# Reading a nanobody interface, one substitution at a time

The starting design is a 122-residue nanobody set against an HMA domain-containing protein from Colwellia. Its CDR1 and CDR2 loops meet a target helix carrying Gln23, Ser26 and Glu27, while CDR3 runs along a target strand beginning at Ala32. The complexes are computer models, and every binding outcome is a prediction drawn from them, not a measurement.

Target sequence, possibly one domain of the protein: MSTEIEITVGIFKCQSDQEIFYQRLSEVTGIAKIVHSENRVQIWVNDKQSPQAFKDVSALCDIWHLSFRIIS

Starting nanobody: QVQLVESGGGSAQPGGSLRLSCAVSGSFSSILNAGWFRQAPGKQRELVARISSGDGSTNYADSVKGRFTISRDNGWNTVYLQSNSLKPEDSAVYYCNVFVYYAESGTLERYWGQGTQVTVSS

In silico complex, binder last:
């Protein structure tokens, strides 16, 4: 099973910022899937790695000045 | 769907070498990165090495730096891990993974192989 996290993003000013953000997300070990739709990025995290993945996502969102919430 | 098949595992003596291979097949738009993870009994799966498709940058666990090298062929059909100076603590099941992009759905998804056992005698 997996936990869903939803990140509220604005409009990326350029494609390179978007690509950098996805690259950083993909480096979080517990993330299995990432879907971007409008101003939301949804990620799915494996349950076994949820505590560490939550810390990593929270830190990434802090650096990028984004908010997130856990769906589930 | 993407399939990953690891090979090249087996037994080694301390100080020995093994070359792991990960055959990548299936349909997708592009690969974002590929990596090798390992898991010993009773432990969590840990990153060993990762290589990015964009700039080709690599990332290694401190415990393997200088001993292991991740690489891939030009087409990303195969991802390799050259494992030198093997130690008993390197014994684990090694898993290949890729993070792929599907342009039609705007989705990025991680895939894992079945694993290949590496055993280094103590």
């Amino acid at each position: 099973m997996s936990t869903e996290i939803e990140i509220t993003v604005g409009i990326f000013k350029c494609q390179s910022d978007q690509e950098i953000f996805y690259q950083r997300l993909s480096e979080v070990t517990g993330i299995a899937k990432i879907v971007h739709s409008e101003n939301r990025v949804q990620i799915w995290v494996n349950d076994k790695q949820s505590p560490q993945a939550f810390k990593d996502v929270s830190a990434l969102c802090d650096i990028w000045h984004l908010s997130f919430r856990i769906i589930s | 769907q993407v399939q990953l098949v690891e090979s090249g595992g087996g037994s080694a003596q301390p100080g020995g070498s093994l070359r792991l291979s990960c055959a990548v097949s299936g349909s997708f738009s592009s690969i974002l990165n590929a990596g090798w993870f390992r898991q010993a009994p009773g432990k969590q799966r840990e990153l060993v090495a990762r290589i990015s498709s964009g700039d080709g940058s690599t990332n290694y666990a401190d415990s393997v730096k200088g001993r292991f090298t991740i690489s891939r062929d030009n087409g990303w059909n195969t991802v390799y891990l050259q494992s030198n100076s093997l130690k008993p603590e390197d014994s684990a099941v090694y898993y290949c993974n890729v993070f792929v992009y599907y342009a039609e759905s705007g989705t990025l998804e991680r895939y894992w192989g079945q694993g290949t056992q590496v055993t280094v005698s103590s």

Numbering is sequential along each chain and follows no antibody scheme. Every substitution is in the nanobody, and each round is compared with the parent sequence, the best design up to that point.

## Round 1

Q: Phe99 in CDR3 rests against target Ser26, Ile31 and Ile34, between helix and strand. What does Phe99→Ile do?

A: Computed binding goes down sharply, and no reliable pose emerges. Isoleucine is also hydrophobic, but it probably cannot cover the patch as a flat ring does. The parent stays.

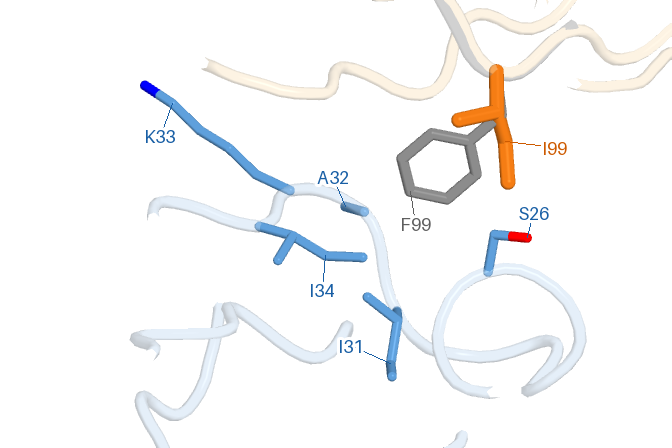
Phe99→Ile overlaid on the parent pose near target Ser26, Ile31 and Ile34, with the old side chain gray, the new one orange and target residues blue. These views use one predicted model apiece and draw its polar contacts as dashes; the text counts only contacts that most of the models share.

## Round 2

Q: Leu108 in CDR3 touches target Tyr22 and Ile34 and forms a backbone-to-backbone hydrogen bond with Ile34. How does Leu108→Val fare?

A: It is predicted to be strongly deleterious and is dropped. The nanobody's placement becomes uncertain. Valine is shorter and branches next to the backbone, so it may fall short of target Tyr22.

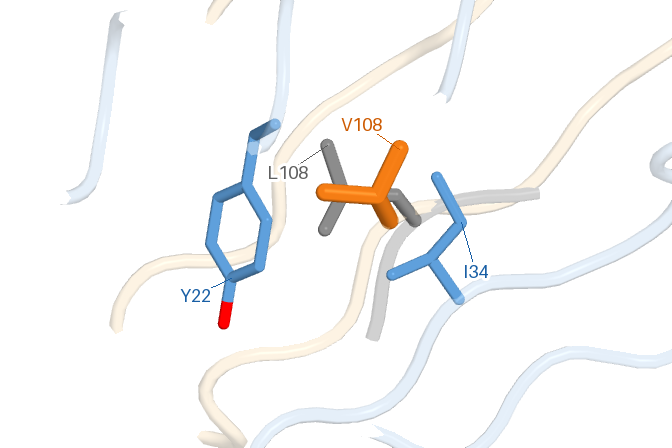
Leu108→Val beside target Tyr22 and Ile34.

## Round 3

Q: In CDR2, Arg50 lies against target Glu27 and Ser52 hydrogen-bonds to target Gln23. What follows from Arg50→Met + Ser52→Glu?

A: The pair is predicted to weaken binding, with no dependable pose, and neither is kept. Removing a positive charge and adding a negative one near target Glu27 is plausibly unfavorable, though the two effects cannot be separated.

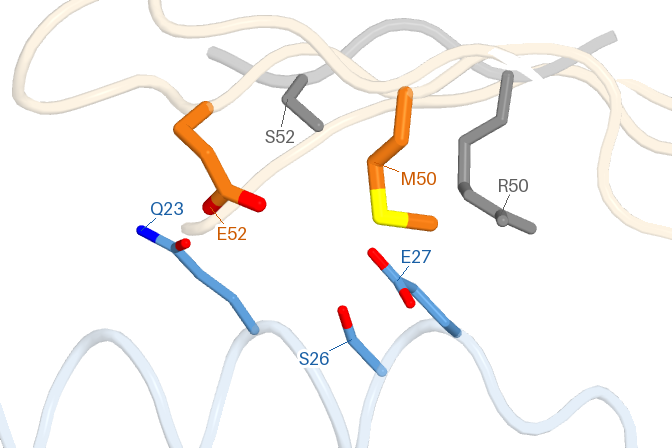
Arg50→Met + Ser52→Glu with target Gln23, Ser26 and Glu27.

## Round 4

Q: Asn33 in CDR1 hydrogen-bonds to Ser26 on the target helix. What is the effect of Asn33→Arg?

A: The variant is predicted to bind far more weakly, so Asn33 remains. The model settles on no clear arrangement. Arginine can donate hydrogen bonds, but may be too long for so close an approach to the helix.

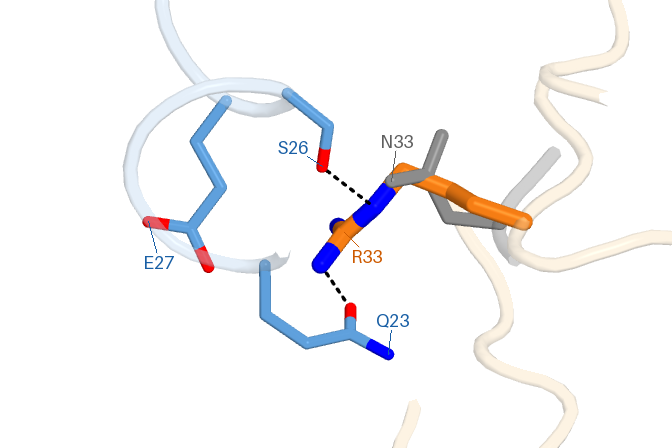
Asn33→Arg near target Gln23, Ser26 and Glu27.

## Round 5

Q: Leu108 pairs with target Ile34 and touches Tyr22. Arg110, also in CDR3, hydrogen-bonds to the target backbone at Ser26, Val28 and Ile31, and both contacts and pairs backbones with Ala32. What about Leu108→Ile + Arg110→Ala?

A: This scores below the parent in the prediction and is discarded. The pose changes: Ile108 now pairs backbones with target His36, while Ala110 pairs with and touches target Ile34. CDR3 seems to have slid along the strand, perhaps for lack of the arginine anchor, although either substitution could contribute.

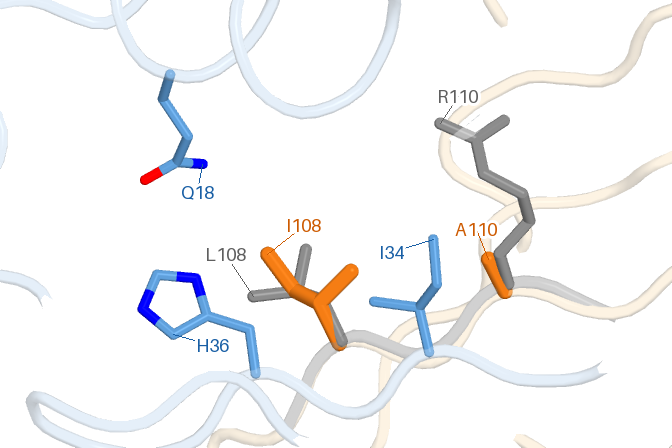
Leu108→Ile + Arg110→Ala, with the old binder overlaid on the variant's pose, near target Gln18, Ile34 and His36.

## Round 6

Q: Arg110 reaches the target backbone where the helix gives way to a loop. How does Arg110→Gln compare?

A: Computed binding goes down, the pose is unresolved, and the parent stands. Arginine's long, positive side chain can serve several backbone carbonyls at once, which a shorter, neutral amide probably cannot.

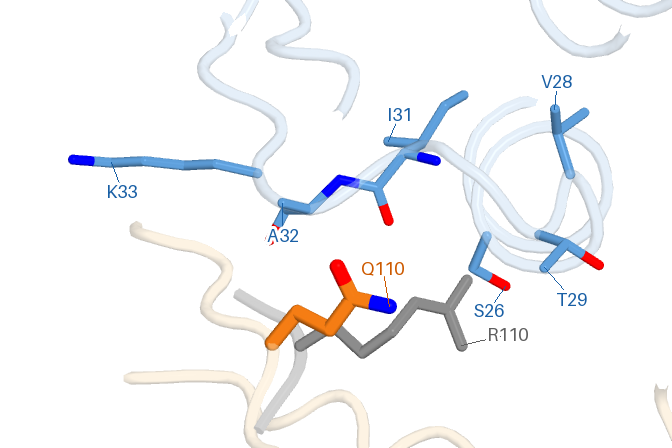
Arg110→Gln overlaid on the parent pose, with target Ser26, Val28, Ile31 and Ala32.

## Round 7

Q: The Phe99 ring covers target Ser26, Ile31 and Ile34. What happens with Phe99→Ser?

A: It is predicted to weaken binding greatly and is set aside. No trustworthy complex results. A small polar side chain would likely leave the target's isoleucines uncovered.

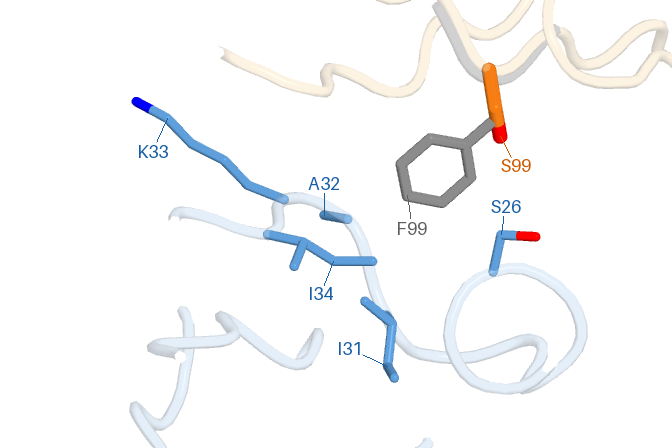
Phe99→Ser overlaid on the parent pose, with target Ser26, Ile31 and Ile34.

## Round 8

Q: Ser52 hydrogen-bonds to Gln23 on the target helix. Where does Ser52→Arg leave the design?

A: Computed binding goes up, and this becomes the parent sequence. Arg52 lies against target Gln23 and forms a salt bridge with Glu27, while the nanobody's Asn33 gains a hydrogen bond to Gln23. These gains apparently outweigh the like charge of nearby target Arg24. The result also fits the loss seen with the acidic variant in round 3.

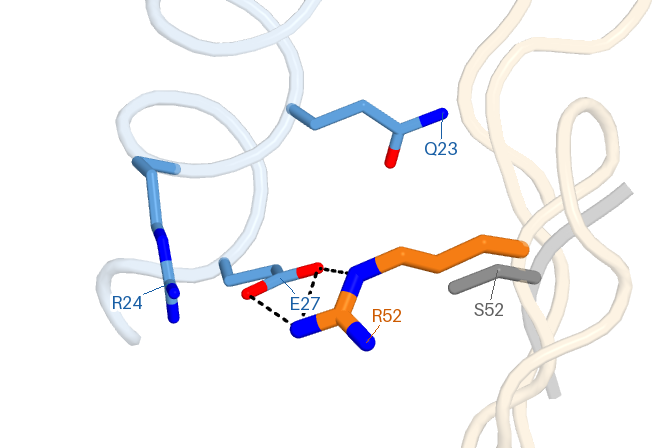
Ser52→Arg with target Gln23, Arg24 and Glu27.

## Round 9

Q: In the new parent, Phe99 still meets target Ser26, Ile31 and Ile34. What does Phe99→Arg bring?

A: A steep fall in predicted binding rules it out, and the model cannot place the nanobody with confidence. Arginine is large, but burying its charge against a mostly nonpolar patch is probably costly.

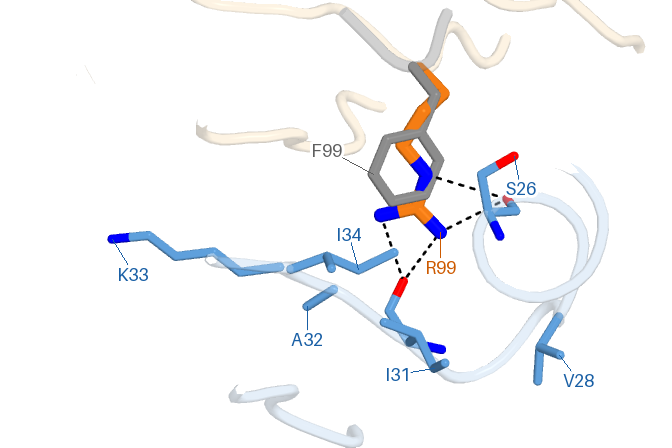
Phe99→Arg among target Ser26, Ile31, Ala32 and Ile34.

## Round 10

Q: Phe99 sits between the target's helix and strand, and Arg110 bonds to the target backbone at Ser26, Ile31 and Ala32. How does Phe99→Tyr + Arg110→Asn do?

A: The combination is predicted to be highly deleterious and is not adopted. Its binding mode is unclear. Asparagine may lack arginine's reach, and tyrosine adds a hydroxyl near nonpolar residues, but this round alone cannot divide the blame.

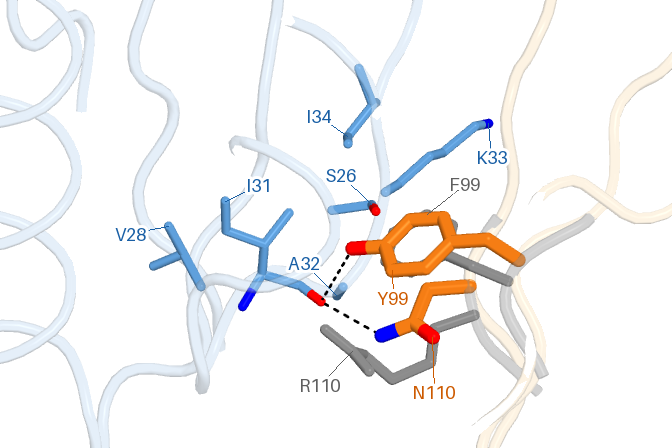
Phe99→Tyr + Arg110→Asn with target Ser26, Ile31, Ala32 and Ile34.

## Round 11

Q: Asn33 now hydrogen-bonds to both target Gln23 and Ser26. What comes of Asn33→Asp?

A: Computed binding drops a long way, no firm pose is found, and Asn33 is retained. Aspartate keeps the size but loses the amide's ability to donate hydrogen bonds. Its charge may also be unwelcome near target Glu27.

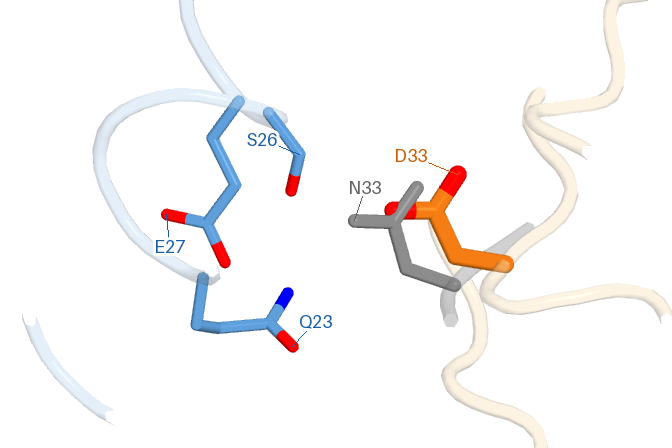
Asn33→Asp facing target Gln23, Ser26 and Glu27.

## Round 12

Q: Asn33 bridges target Gln23 and Ser26, with Arg52 now in place. How does Asn33→Arg behave in this setting?

A: It is again predicted to bind much more weakly, without a credible pose, and the parent is unchanged. With both charges faring badly, the position appears to suit a compact, neutral amide.

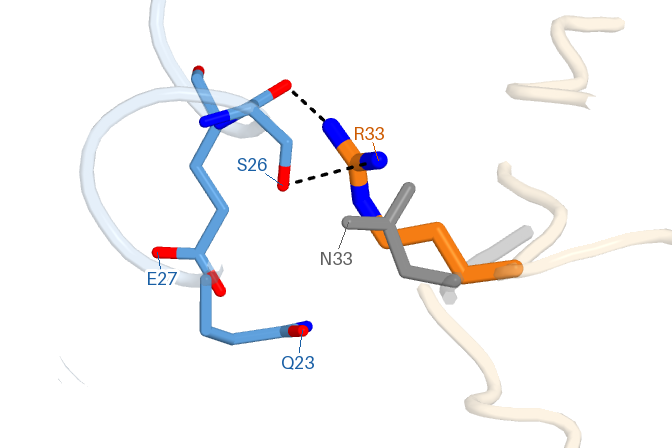
Asn33→Arg alongside target Gln23, Ser26 and Glu27.

## Round 13

Q: Phe99 contacts target Ser26, Ile31 and Ile34. What does Phe99→Tyr do by itself?

A: It is predicted to weaken binding and is not kept. Tyr99 still touches target Ser26 and Ile34, but trades packing against Ile31 for a hydrogen bond to its backbone, which may not repay the burial of a hydroxyl. The loss is milder than in round 10, suggesting that Arg110→Asn added to the damage there.

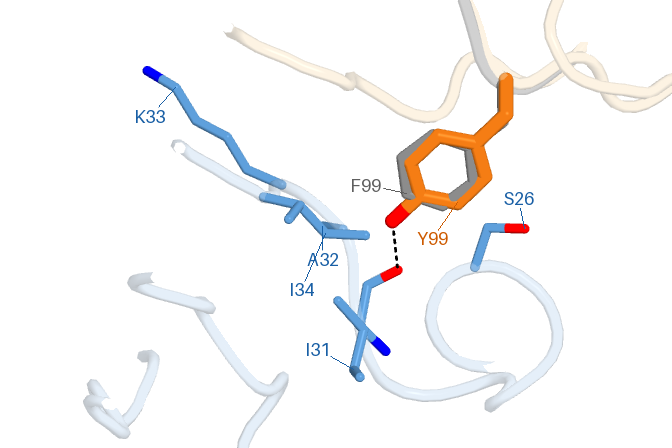
Phe99→Tyr with target Ser26, Ile31 and Ile34.

## Round 14

Q: Thr107 in CDR3 leans on Lys33 and Val35 of the target strand. What results from Thr107→Asp?

A: The variant is predicted to bind more weakly, so threonine stays. Asp107 only grazes target Lys33, Ile34 and Val35, and no salt bridge to the lysine appears. Threonine's methyl group probably suits the valine and the lysine's hydrocarbon stem better.

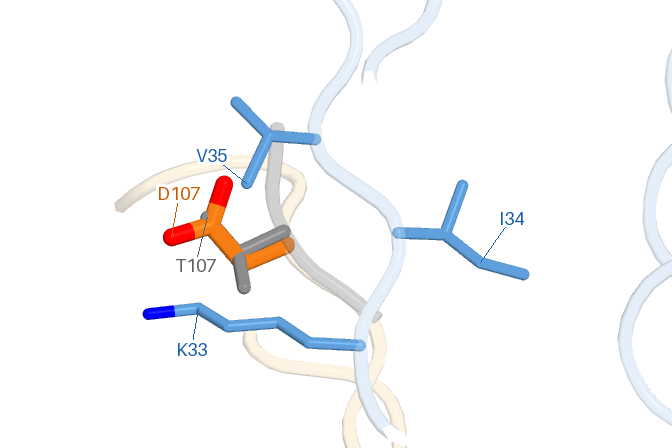
Thr107→Asp beside target Lys33, Ile34 and Val35.

## Round 15

Q: Leu32 in CDR1 rests on target Gln23 and hydrogen-bonds to it through its own backbone. How does Leu32→Asn turn out?

A: It is predicted to be deleterious and is left behind. Asn32 merely brushes target Ser26. The nanobody's Asn33 also loses its bond to target Gln23, and its Phe99 loses contact with target Ile31. Leucine's packing may therefore help seat the neighboring residues.

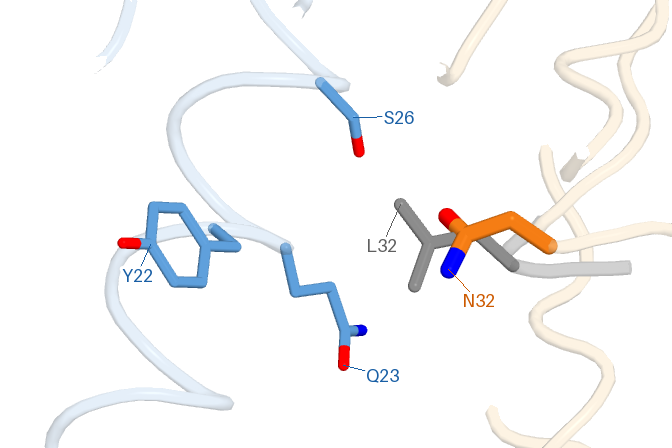
Leu32→Asn near target Tyr22, Gln23 and Ser26.

## Round 16

Q: Leu108 lies against target Tyr22 and Ile34, its backbone paired with Ile34. What does Leu108→Trp change?

A: It is predicted to strengthen binding and joins Arg52 in the parent sequence. Trp108 keeps leucine's contacts and the backbone bond, and also reaches target His36. The broad indole ring likely covers more of this surface, whereas valine probably covered too little.

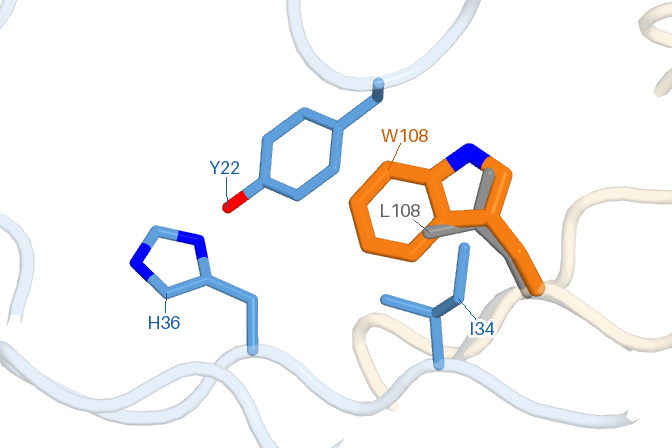
Leu108→Trp with target Tyr22, Ile34 and His36.

## Round 17

Q: Asn33 bonds to target Gln23 and Ser26, and Phe99 touches target Ser26, Ile31 and Ile34. What is the outcome of Asn33→Ala + Phe99→Gly?

A: Computed binding goes down heavily, and the parent holds. Neither new residue keeps a lasting contact with the target. Trp108 leaves target His36 and picks up Ser26, Ile31 and Lys33, as though moving into the vacated space. That apparently cannot compensate, though each substitution's share of the loss is unknown.

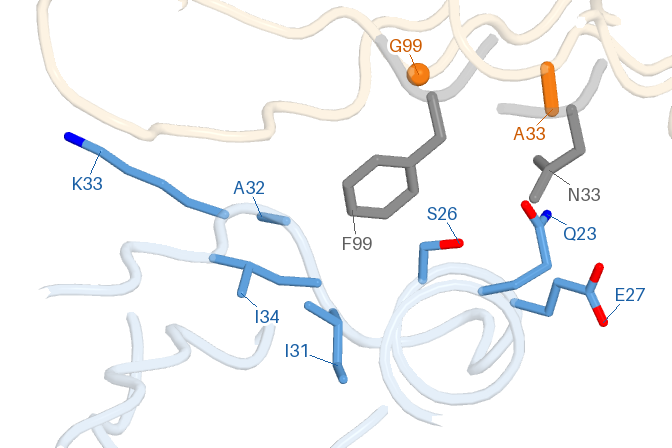
Asn33→Ala + Phe99→Gly with target Gln23, Ser26, Ile31 and Ile34.

## Round 18

Q: Phe28 in CDR1 makes no persistent target contact, while Phe99 covers target Ser26, Ile31 and Ile34. How does Phe28→Tyr + Phe99→Trp fare?

A: The pair is predicted to be beneficial, and both enter the parent sequence. Trp99 keeps the old contacts, adds target Ala32 and Lys33, and hydrogen-bonds to the backbone of target Ser26. Arg110 gives up a bond to the backbone of target Val28, and Tyr28 still has no stable contact.

Unlike tyrosine at 99, tryptophan gains a hydrogen bond while still packing against target Ile31. That makes it the likelier source of the gain, but neither substitution is tested alone.

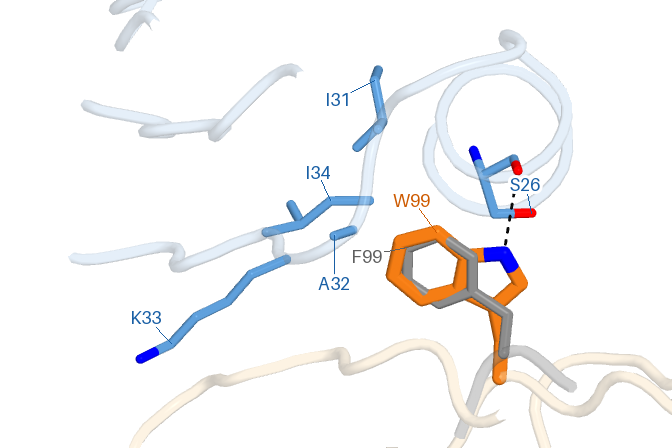
Phe99→Trp among target Ser26, Ile31, Ala32, Lys33 and Ile34.

## Round 19

Q: Trp108 spans target Tyr22, Ile34 and His36 and pairs backbones with Ile34. What does Trp108→Thr do?

A: It is predicted to weaken binding severely, leaving the pose in doubt, and tryptophan is kept. Threonine is common in strands, but like valine it is probably too short to cover this surface.

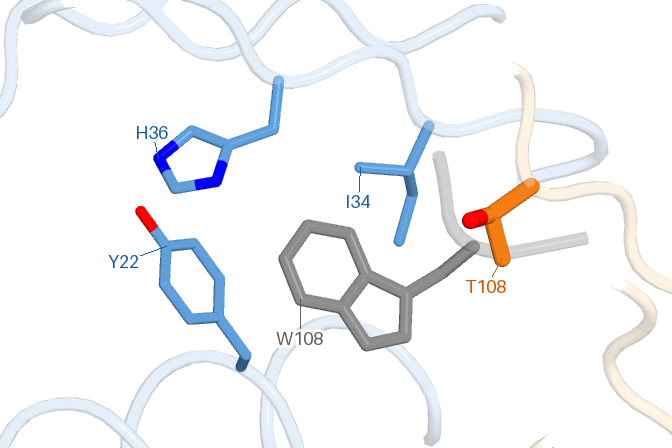
Trp108→Thr beside target Tyr22, Ile34 and His36.

## The resulting design

The best design is that of round 18, carrying Phe28→Tyr + Ser52→Arg + Phe99→Trp + Leu108→Trp. It is predicted to bind far more tightly than the start, with a confidently modeled interface.

Final nanobody: QVQLVESGGGSAQPGGSLRLSCAVSGSYSSILNAGWFRQAPGKQRELVARIRSGDGSTNYADSVKGRFTISRDNGWNTVYLQSNSLKPEDSAVYYCNVWVYYAESGTWERYWGQGTQVTVSS

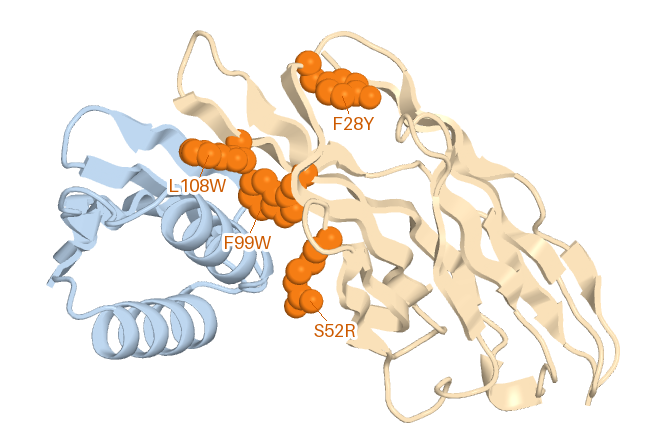
The whole final complex, with the target pale blue, the binder pale orange and side chains that differ from the start as orange spheres.

## What this target wants from a binder

The predictions favor a CDR3 that pairs with the target strand, here through backbone bonds from Gly106 to target His36, Trp108 to target Ile34 and Arg110 to target Ala32. Large aromatic side chains then cover the surface between strand and helix: tryptophan at 108 over target Tyr22, Ile34 and His36, and tryptophan or phenylalanine at 99 over target Ser26, Ile31 and Ile34. Arginine at 110 ties in the target backbone at the helix end, and threonine at 107 suits target Lys33 and Val35.

Along the helix, the models favor leucine at 32 for packing, asparagine at 33 for hydrogen bonds to target Gln23 and Ser26, and arginine at 52 for a salt bridge to target Glu27. Arg50 also touches that glutamate, though its own contribution is not isolated, and Tyr28 has no demonstrated role.

The predictions argue against non-aromatic residues or tyrosine at 99, short branched side chains at 108, either charge at 33, a shorter residue at 110, asparagine at 32 and aspartate at 107. Making CDR2 more acidic also looks unfavorable, on the evidence of a combined substitution.